# Designing an antibody Fv against a thioredoxin family protein

The target is a thioredoxin family protein: MNVGIVFFGASWCRPCKAAWPLTQRMAEEFGVALDYVDVEYGDNRANDVTAIPTVRAYDEHGDMVAEIRGNVSQGQLDAFFGELS

The starting Fv, with each chain numbered sequentially: VH: DVQLQESGPSLVKPSQTLSLTCSVTGDSVTSGIWSWIRKFPGNRLEYMGFVDFSGSTYYNPSLKSRISITRDTSKNQYYLDLNSVTTEDTATYYCANSNLGYWGQGTLVTVSA VL: DIVLTQSPATLSVTPGNSVSLSCRASQSVQIFFHWYQQKSHESPRLLIKYGSTLHSGIPSRFSGSGSGTDFTLSINSVETEDFGMYFCQQFFIEPETFGGGTKLEIK

A model of the two together, with the target as the first chain:
Amino acid sequence: MNVGIVFFGASWCRPCKAAWPLTQRMAEEFGVALDYVDVEYGDNRANDVTAIPTVRAYDEHGDMVAEIRGNVSQGQLDAFFGELS
Amino acid sequence: DVQLQESGPSLVKPSQTLSLTCSVTGDSVTSGIWSWIRKFPGNRLEYMGFVDFSGSTYYNPSLKSRISITRDTSKNQYYLDLNSVTTEDTATYYCANSNLGYWGQGTLVTVSA
Amino acid sequence: DIVLTQSPATLSVTPGNSVSLSCRASQSVQIFFHWYQQKSHESPRLLIKYGSTLHSGIPSRFSGSGSGTDFTLSINSVETEDFGMYFCQQFFIEPETFGGGTKLEIK
């Protein structure tokens, strides 16, 4: 499956800073693209994000195919990336 | 869309409290994090602190005993108080939003006897 | 505190030429890092977010690269309005800190 990963966060979000390196390592391991999107700069992808950190996978058509919302742990990342295979 | 503007005295005497106001338009002080930054002569920038959407604050440890950041949500303003100033507090003071994408124009405050 | 070291301190360039500015962090800040421009008598202007993302309204001749400890701001074909000070900032570890700046000036 061709997917892109978006990590939604903000500059003041301490949990985002803890979750980012975990997410980055998983994306590198699975060979998928990963973007950091700050929810405070008006990116339209963030319009319906209600908690940070949030991690989403989008397919080649732009449809969301997986999401972790709020609490991003290694266990949740394992399940999230497992759904993409 | 978001505009910030600093106001307050341009001259403060040593040992007094420096008090500045940031007026915010185009956004609410209750819906984000609002910062103060200063630039010393010689171009050194220092992040001073912020007030967040719940009214909680963060202060740079170098200023912690002297700094206070507050807000007035009815006026859509937030404030800097810096106590016991010395000539070393002479700087241009900026207010800015949390992601530092919008800055005020800055106000030079000189601390001099 | 995390120290950000910018180099060179001053960079002289003829308009039309390209330049790169360096910022090195004393420890990893991952991608939690921004670049700013400040012209004389103006407030800082955000250029590059999270190491490499161009801020809205910034010309595409500006680009950023790097993560961790080594960051580069590149200006392709410098224009006369680009002269001024450039600052880097980290916000990974509190207190947030800024670099000492690079002055970009006309040669």
């Amino acid at each position: 499956m061709n997917v892109g990963i978006v990590f939604f966060g903000a500059s003041w979000c301490r949990p985002c800073k803890a979750a980012w390196p975990l997410t980055q390592r998983m994306a590198e391991e699975f060979g998928v693209a990963l973007d950091y999107v700050d929810v405070e700069y008006g990116d339209n992808r963030a319009n319906d994000v209600t908690a940070i950190p949030t991690v989403r996978a989008y397919d080649e058509h732009g449809d969301m195919v997986a999401e972790i919302r709020g609490n991003v742990s290694q266990g949740q990342l394992d399940a999230f990336f497992g759904e993409l295979s | 869309d978001v505009q910030l503007q600093e106001s307050g005295p341009s001259l403060v005497k040593p040992s007094q409290t420096l008090s500045l106001t940031c007026s915010v338009t185009g956004d609410s002080v209750t819906s984000g994090i609002w910062s103060w930054i200063r630039k010393f002569p010689g171009n050194r920038l220092e992040y001073m602190g912020f007030v967040d959407f719940s009214g909680s604050t963060y202060y740079n440890p170098s200023l912690k005993s002297r700094i206070s950041i507050t807000r007035d949500t009815s006026k859509n303003q937030y404030y800097l108080d810096l106590n016991s100033v010395t000539t070393e507090d002479t700087a241009t003071y900026y207010c800015a939003n949390s992601n530092l994408g919008y800055w005020g124009q800055g106000t030079l405050v000189t601390v001099s006897a | 505190d995390i120290v950000l070291t910018q180099s060179p301190a001053t960079l002289s360039v003829t308009p039309g030429n390209s330049v790169s500015l360096s910022c090195r962090a004393s420890q990893s800040v991952q991608i939690f890092f921004h670049w700013y421009q400040q012209k004389s008598h103006e407030s800082p202007r955000l250029l590059i977010k999270y190491g490499s993302t161009l801020h809205s309204g910034i010309p595409s001749r500006f680009s950023g690269s790097g993560s961790g400890t080594d960051f580069t701001l590149s200006i392709n074909s410098v224009e006369t309005e680009d002269f001024g000070m450039y600052f880097c900032q980290q916000f990974f570890i509190e207190p947030e800190t800024f670099g000492g700046g690079t002055k970009l000036e006309i040669k």

All structures and binding outcomes here are computer predictions, and none has been measured.

1. Is the design with glycine in place of VH Ser98 (CDR-H3) and tyrosine in place of VL Phe32 (CDR-L1) predicted to bind more strongly? No, it appears to bind far more weakly. Glycine gives up the serine's hydrogen bond to target Glu40. Tyr32 still packs against target Lys17 and Tyr36 and adds hydrogen bonds to both, but loses the phenylalanine's contact with target Trp20. Either mutation could be responsible, and the starting design remains the template.

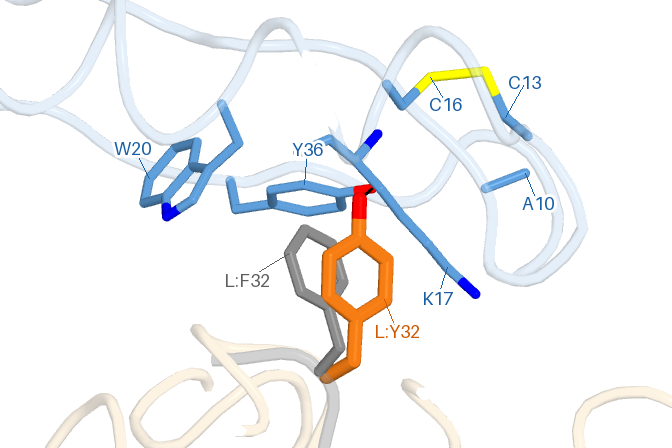
Tyrosine in place of VL Phe32 near target Lys17, Trp20 and Tyr36, with the old side chain gray, the new one orange and the target blue. Only one of the repeated predictions is pictured each time, with dashes for its possible hydrogen bonds; the discussion ignores those that don't recur across predictions.

2. Which way does predicted affinity move with asparagine in place of VL Gln30 (CDR-L1) and threonine in place of VL Ser52 (CDR-L2)? Upward. Gln30 only grazes target Lys17, Trp20 and Pro21, whereas the shorter Asn30 hydrogen-bonds to target Trp20 and Gln24. Position 52 has no steady contact either way, and VL His34 loses its hydrogen bond to target Tyr41. Asn30 is the likelier source of the gain, though it is not isolated. Both mutations enter the template.

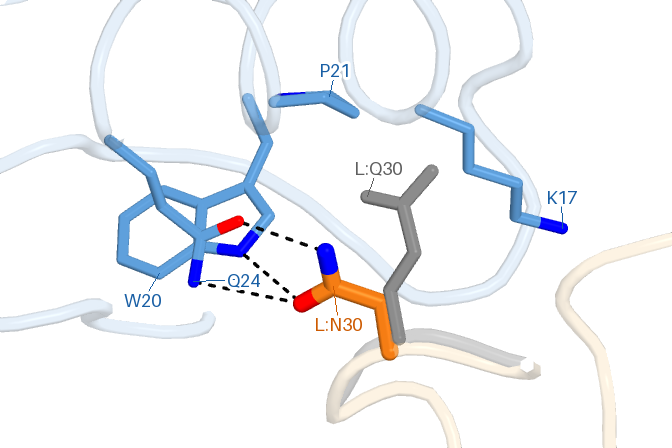
Asparagine in place of VL Gln30, with target Lys17, Trp20, Pro21 and Gln24.

3. What is the verdict on glutamate in place of VL Tyr50 (CDR-L2)? It is predicted to be highly detrimental. The tyrosine packs against target Tyr36 and Asp38 and hydrogen-bonds to Asp38 and the Ser11 backbone. Glutamate keeps only the Tyr36 contact and puts a negative charge beside Asp38, so repulsion probably compounds the lost bonds.

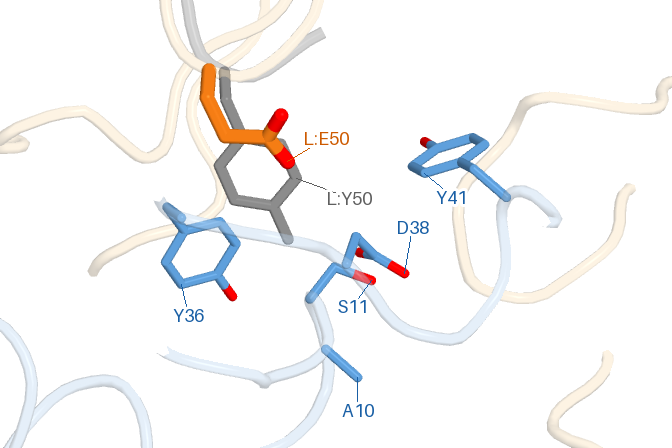
Glutamate in place of VL Tyr50, with target Ser11, Tyr36 and Asp38.

4. Consider lysine in place of VH Ile33 (CDR-H1) and proline in place of VL Tyr50. Do they raise, lower or preserve binding? They lower predicted binding sharply. Lysine lies against target Trp12, as isoleucine does. Proline touches target Tyr36 but cannot supply the tyrosine's hydrogen bonds. This suggests that losing Tyr50 is costly even without repulsion, although the lysine may share the blame.

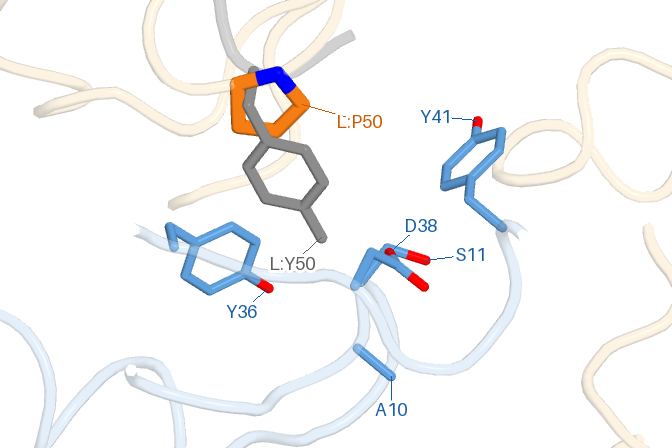
Proline in place of VL Tyr50, with target Ser11, Tyr36 and Asp38.

5. Do valine in place of VL Lys49 (framework) and histidine in place of VL Phe91 (CDR-L3) compromise recognition of the target? Yes, predicted recognition suffers. Valine retains the packing against target Tyr41. Histidine keeps the contact with target Ser11 and the main-chain hydrogen bond to target Lys17, and adds a bond to the Ser11 backbone. The contacts do not explain the decline.

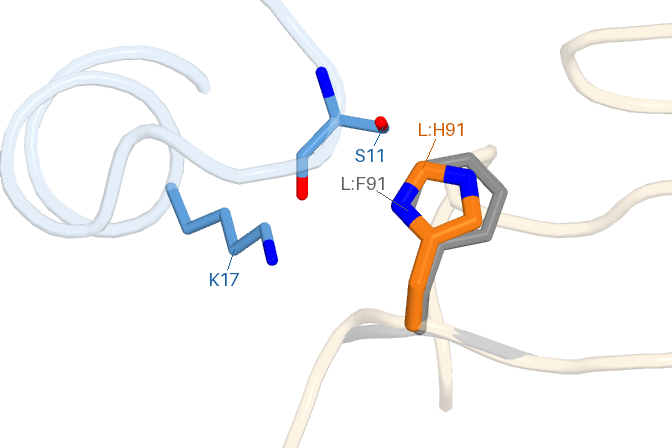
Histidine in place of VL Phe91, with target Ser11 and Lys17.

6. Is the design with threonine in place of VL Ile31 (CDR-L1) predicted to bind more strongly? No, it appears much weaker. Isoleucine spans the rings of target Trp20 and Tyr36, while threonine reaches only Trp20. This aromatic patch seems to need the larger, nonpolar side chain.

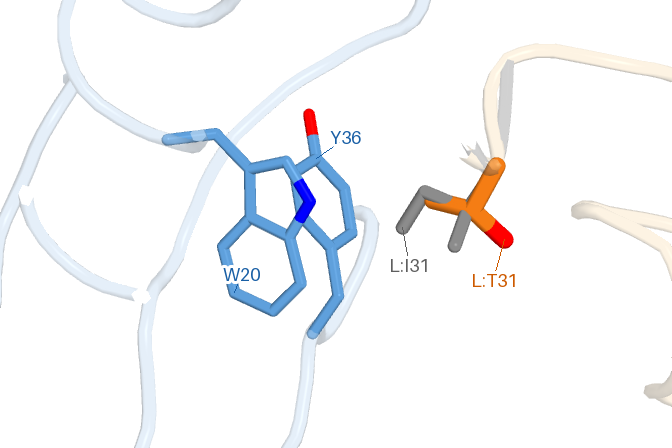
Threonine in place of VL Ile31, with target Trp20 and Tyr36.

7. Where does computed affinity go with tryptophan in place of VL Phe91? Steeply downward. Tryptophan makes the same contacts with target Ser11 and Lys17, but VL Tyr50 loses its hydrogen bond to the Ser11 backbone. The bulkier ring may disturb the fit around that target loop.

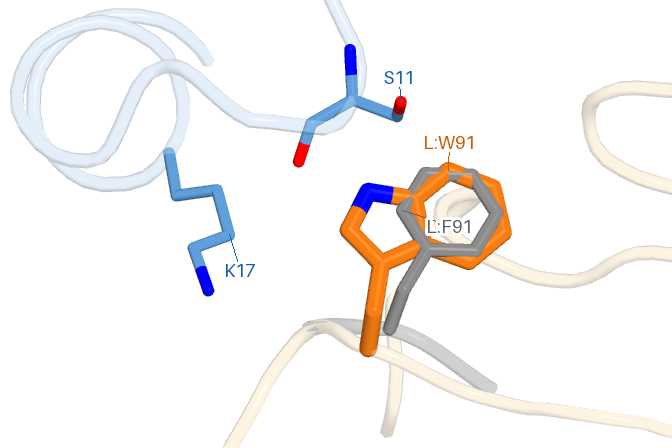
Tryptophan in place of VL Phe91, with target Ser11 and Lys17.

8. What is the verdict on tyrosine in place of VL Phe32 together with alanine in place of VL Tyr50? The pair is predicted to be very detrimental. The complex cannot be placed reliably, so the new contacts are unknown. Both original rings rest on target Tyr36, and altering them together may undermine that area. Alanine also lacks the hydroxyl that bonds to target Ser11 and Asp38.

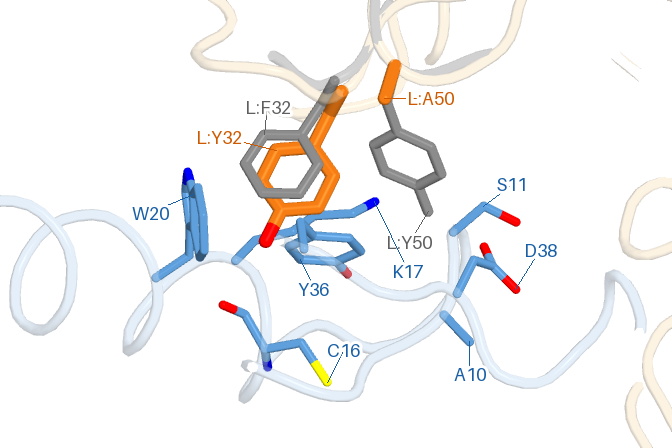
Tyrosine in place of VL Phe32 and alanine in place of VL Tyr50, laid onto the template's pose near target Ser11, Lys17, Trp20, Tyr36 and Asp38.

9. Take glycine in place of VH Tyr58 (CDR-H2) and tyrosine in place of VH Asn99 (CDR-H3). Is binding raised, lowered or preserved? It is greatly lowered in the prediction. Tyr58 only brushes target Arg14, and glycine makes no lasting contact. Tyr99 keeps the main-chain hydrogen bond to target Tyr41 and packs against target Ser11, but loses the asparagine's packing on Tyr41 and its bond to the target Glu40 backbone. Position 99 is the stronger suspect, though the effects are not separated.

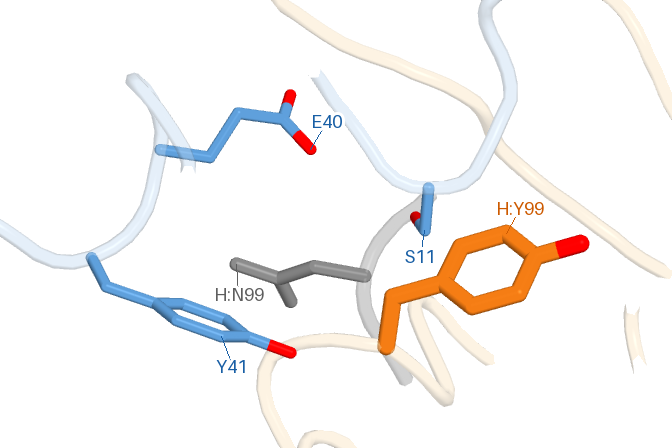
Tyrosine in place of VH Asn99, with target Ser11, Glu40 and Tyr41.

10. Do glutamine in place of VL Asn30 and serine in place of VL Thr53 (CDR-L2) compromise recognition? Yes, it is predicted to weaken. The longer glutamine rests on target Pro21 and forfeits the hydrogen bonds to target Trp20 and Gln24. Neither residue at position 53 engages the target steadily, which points toward position 30. The bond from VL His34 to target Tyr41 returns, as in designs 3 and 5, again without a net benefit.

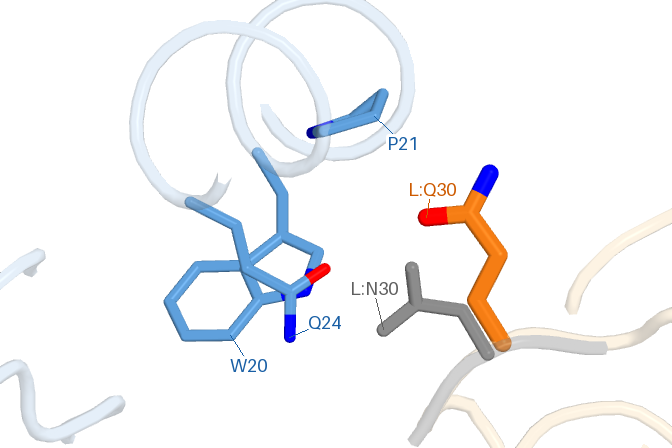
Glutamine in place of VL Asn30, with target Trp20, Pro21 and Gln24.

11. Is the design with aspartate in place of VL Asn30 expected to bind more strongly? No, it appears to bind far more weakly. Aspartate keeps the hydrogen bond to target Trp20 but loses the one to target Gln24. Although similar in shape to asparagine, it is charged and cannot donate a side-chain hydrogen bond, and either difference may matter.

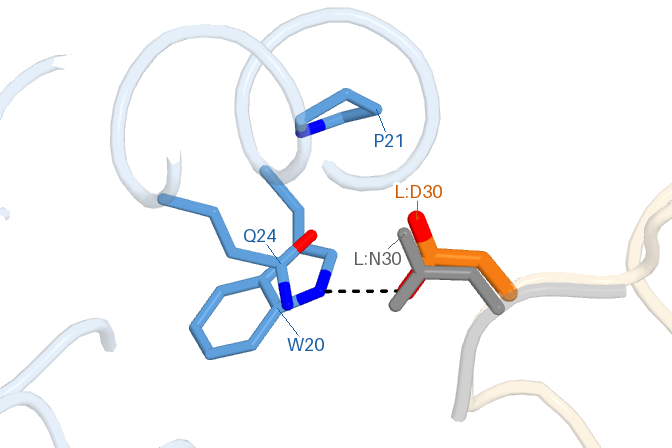
Aspartate in place of VL Asn30, with target Trp20, Pro21 and Gln24.

12. In which direction does modelled affinity move with tyrosine in place of VL Asn30 and valine in place of VL Phe32? Far downward. No dependable binding geometry emerges, so any explanation is tentative. The mutations remove both the amide that bonds to target Trp20 and Gln24 and the ring that packs against target Lys17, Trp20 and Tyr36.

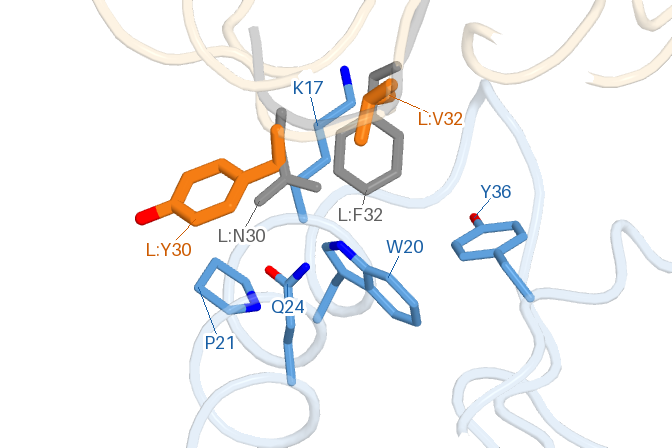
Tyrosine in place of VL Asn30 and valine in place of VL Phe32, with target Lys17, Trp20, Gln24 and Tyr36.

13. And the verdict on valine in place of VL Asn30? It is computed to be strongly detrimental. Valine's side chain cannot hydrogen-bond and only skims target Trp20, Pro21 and Gln24. With the glutamine and aspartate results, this suggests that the site prefers a short, neutral amide.

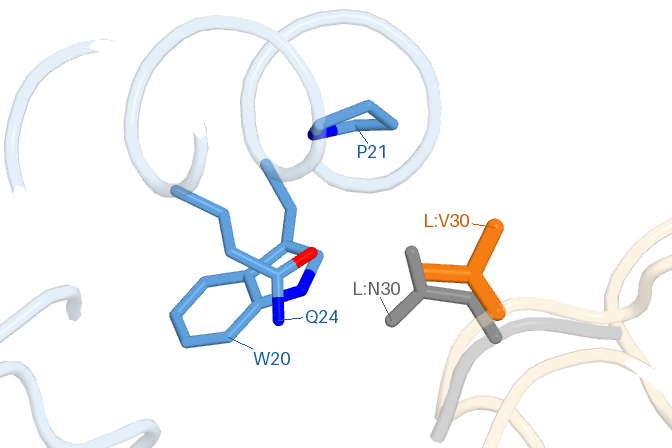
Valine in place of VL Asn30, with target Trp20, Pro21 and Gln24.

14. Consider histidine in place of VL Phe91 on its own. Does it raise, lower or preserve binding? It lowers predicted binding, so it could account for the decline in design 5. The contacts with target Ser11 and Lys17 persist and offer no explanation. Since histidine is smaller and more polar, and tryptophan is larger, phenylalanine may simply fit best.

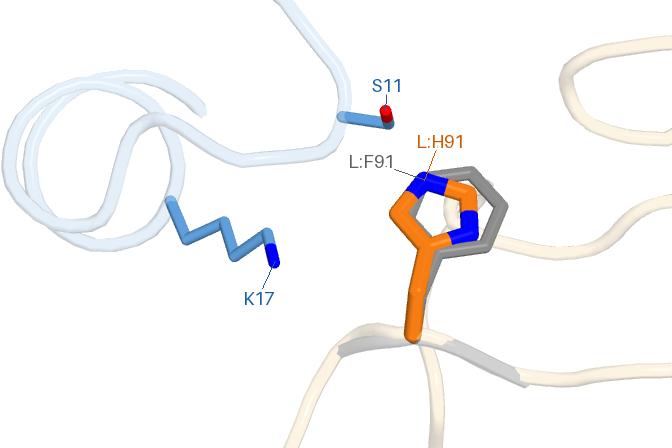
Histidine in place of VL Phe91 as a single mutation, with target Ser11 and Lys17.

15. Does arginine in place of VH Gly32 (CDR-H1) compromise recognition? No, predicted recognition improves. Glycine has no steady contact, whereas arginine's long, positive side chain forms a salt bridge with target Glu40. The gain probably comes from adding this charge pair at a previously unused position. The mutation joins the template.

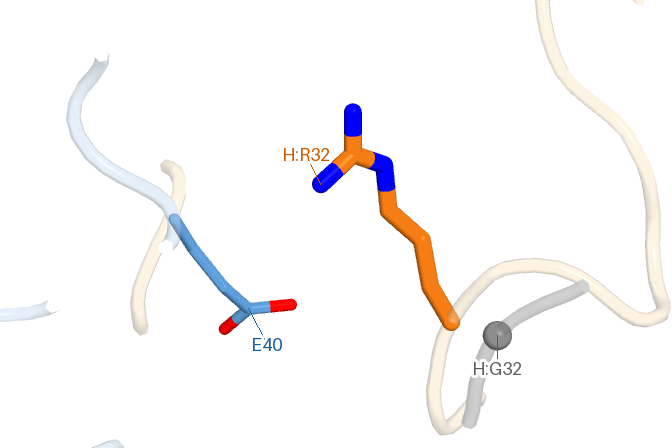
Arginine in place of VH Gly32, with target Glu40.

The best design overall carries VH Arg32, VL Asn30 and VL Thr52. Its interface is modelled with confidence, and it is predicted to bind far better than the starting Fv.

Its sequence is: VH: DVQLQESGPSLVKPSQTLSLTCSVTGDSVTSRIWSWIRKFPGNRLEYMGFVDFSGSTYYNPSLKSRISITRDTSKNQYYLDLNSVTTEDTATYYCANSNLGYWGQGTLVTVSA VL: DIVLTQSPATLSVTPGNSVSLSCRASQSVNIFFHWYQQKSHESPRLLIKYGTTLHSGIPSRFSGSGSGTDFTLSINSVETEDFGMYFCQQFFIEPETFGGGTKLEIK

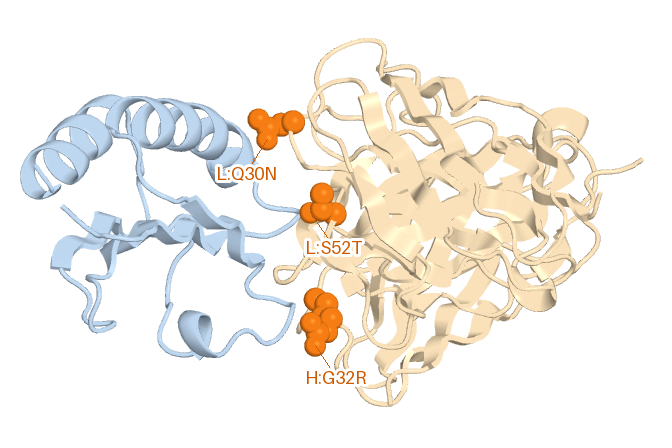
The final complex, with the target pale blue, the binder pale orange and the side chains that differ from the start as orange spheres.

Against the target's Lys17, Trp20, Gln24 and Tyr36, the predictions favor a short amide at VL 30 and nonpolar packing from VL Ile31 and Phe32. Around target Ser11 and Asp38, they favor VL Tyr50, with its ring and hydroxyl, and the medium-sized nonpolar ring of VL Phe91. At target Glu40 and Tyr41, they favor a positive side chain at VH 32 and probably the compact, polar VH Asn99. The final model also covers target Trp12 with VH Ile33 and Phe53, packs VH Leu100 and VL Lys49 against target Tyr41, and pairs VL Glu94 with target Arg14, though none of these binder positions is tested alone.

The predictions disfavor a negative charge beside target Asp38, an acidic or nonpolar residue at VL 30, a smaller polar residue at VL 31, and a larger or more polar ring at VL 91. Designs that replace VL Phe32 also fare poorly, though always alongside another mutation.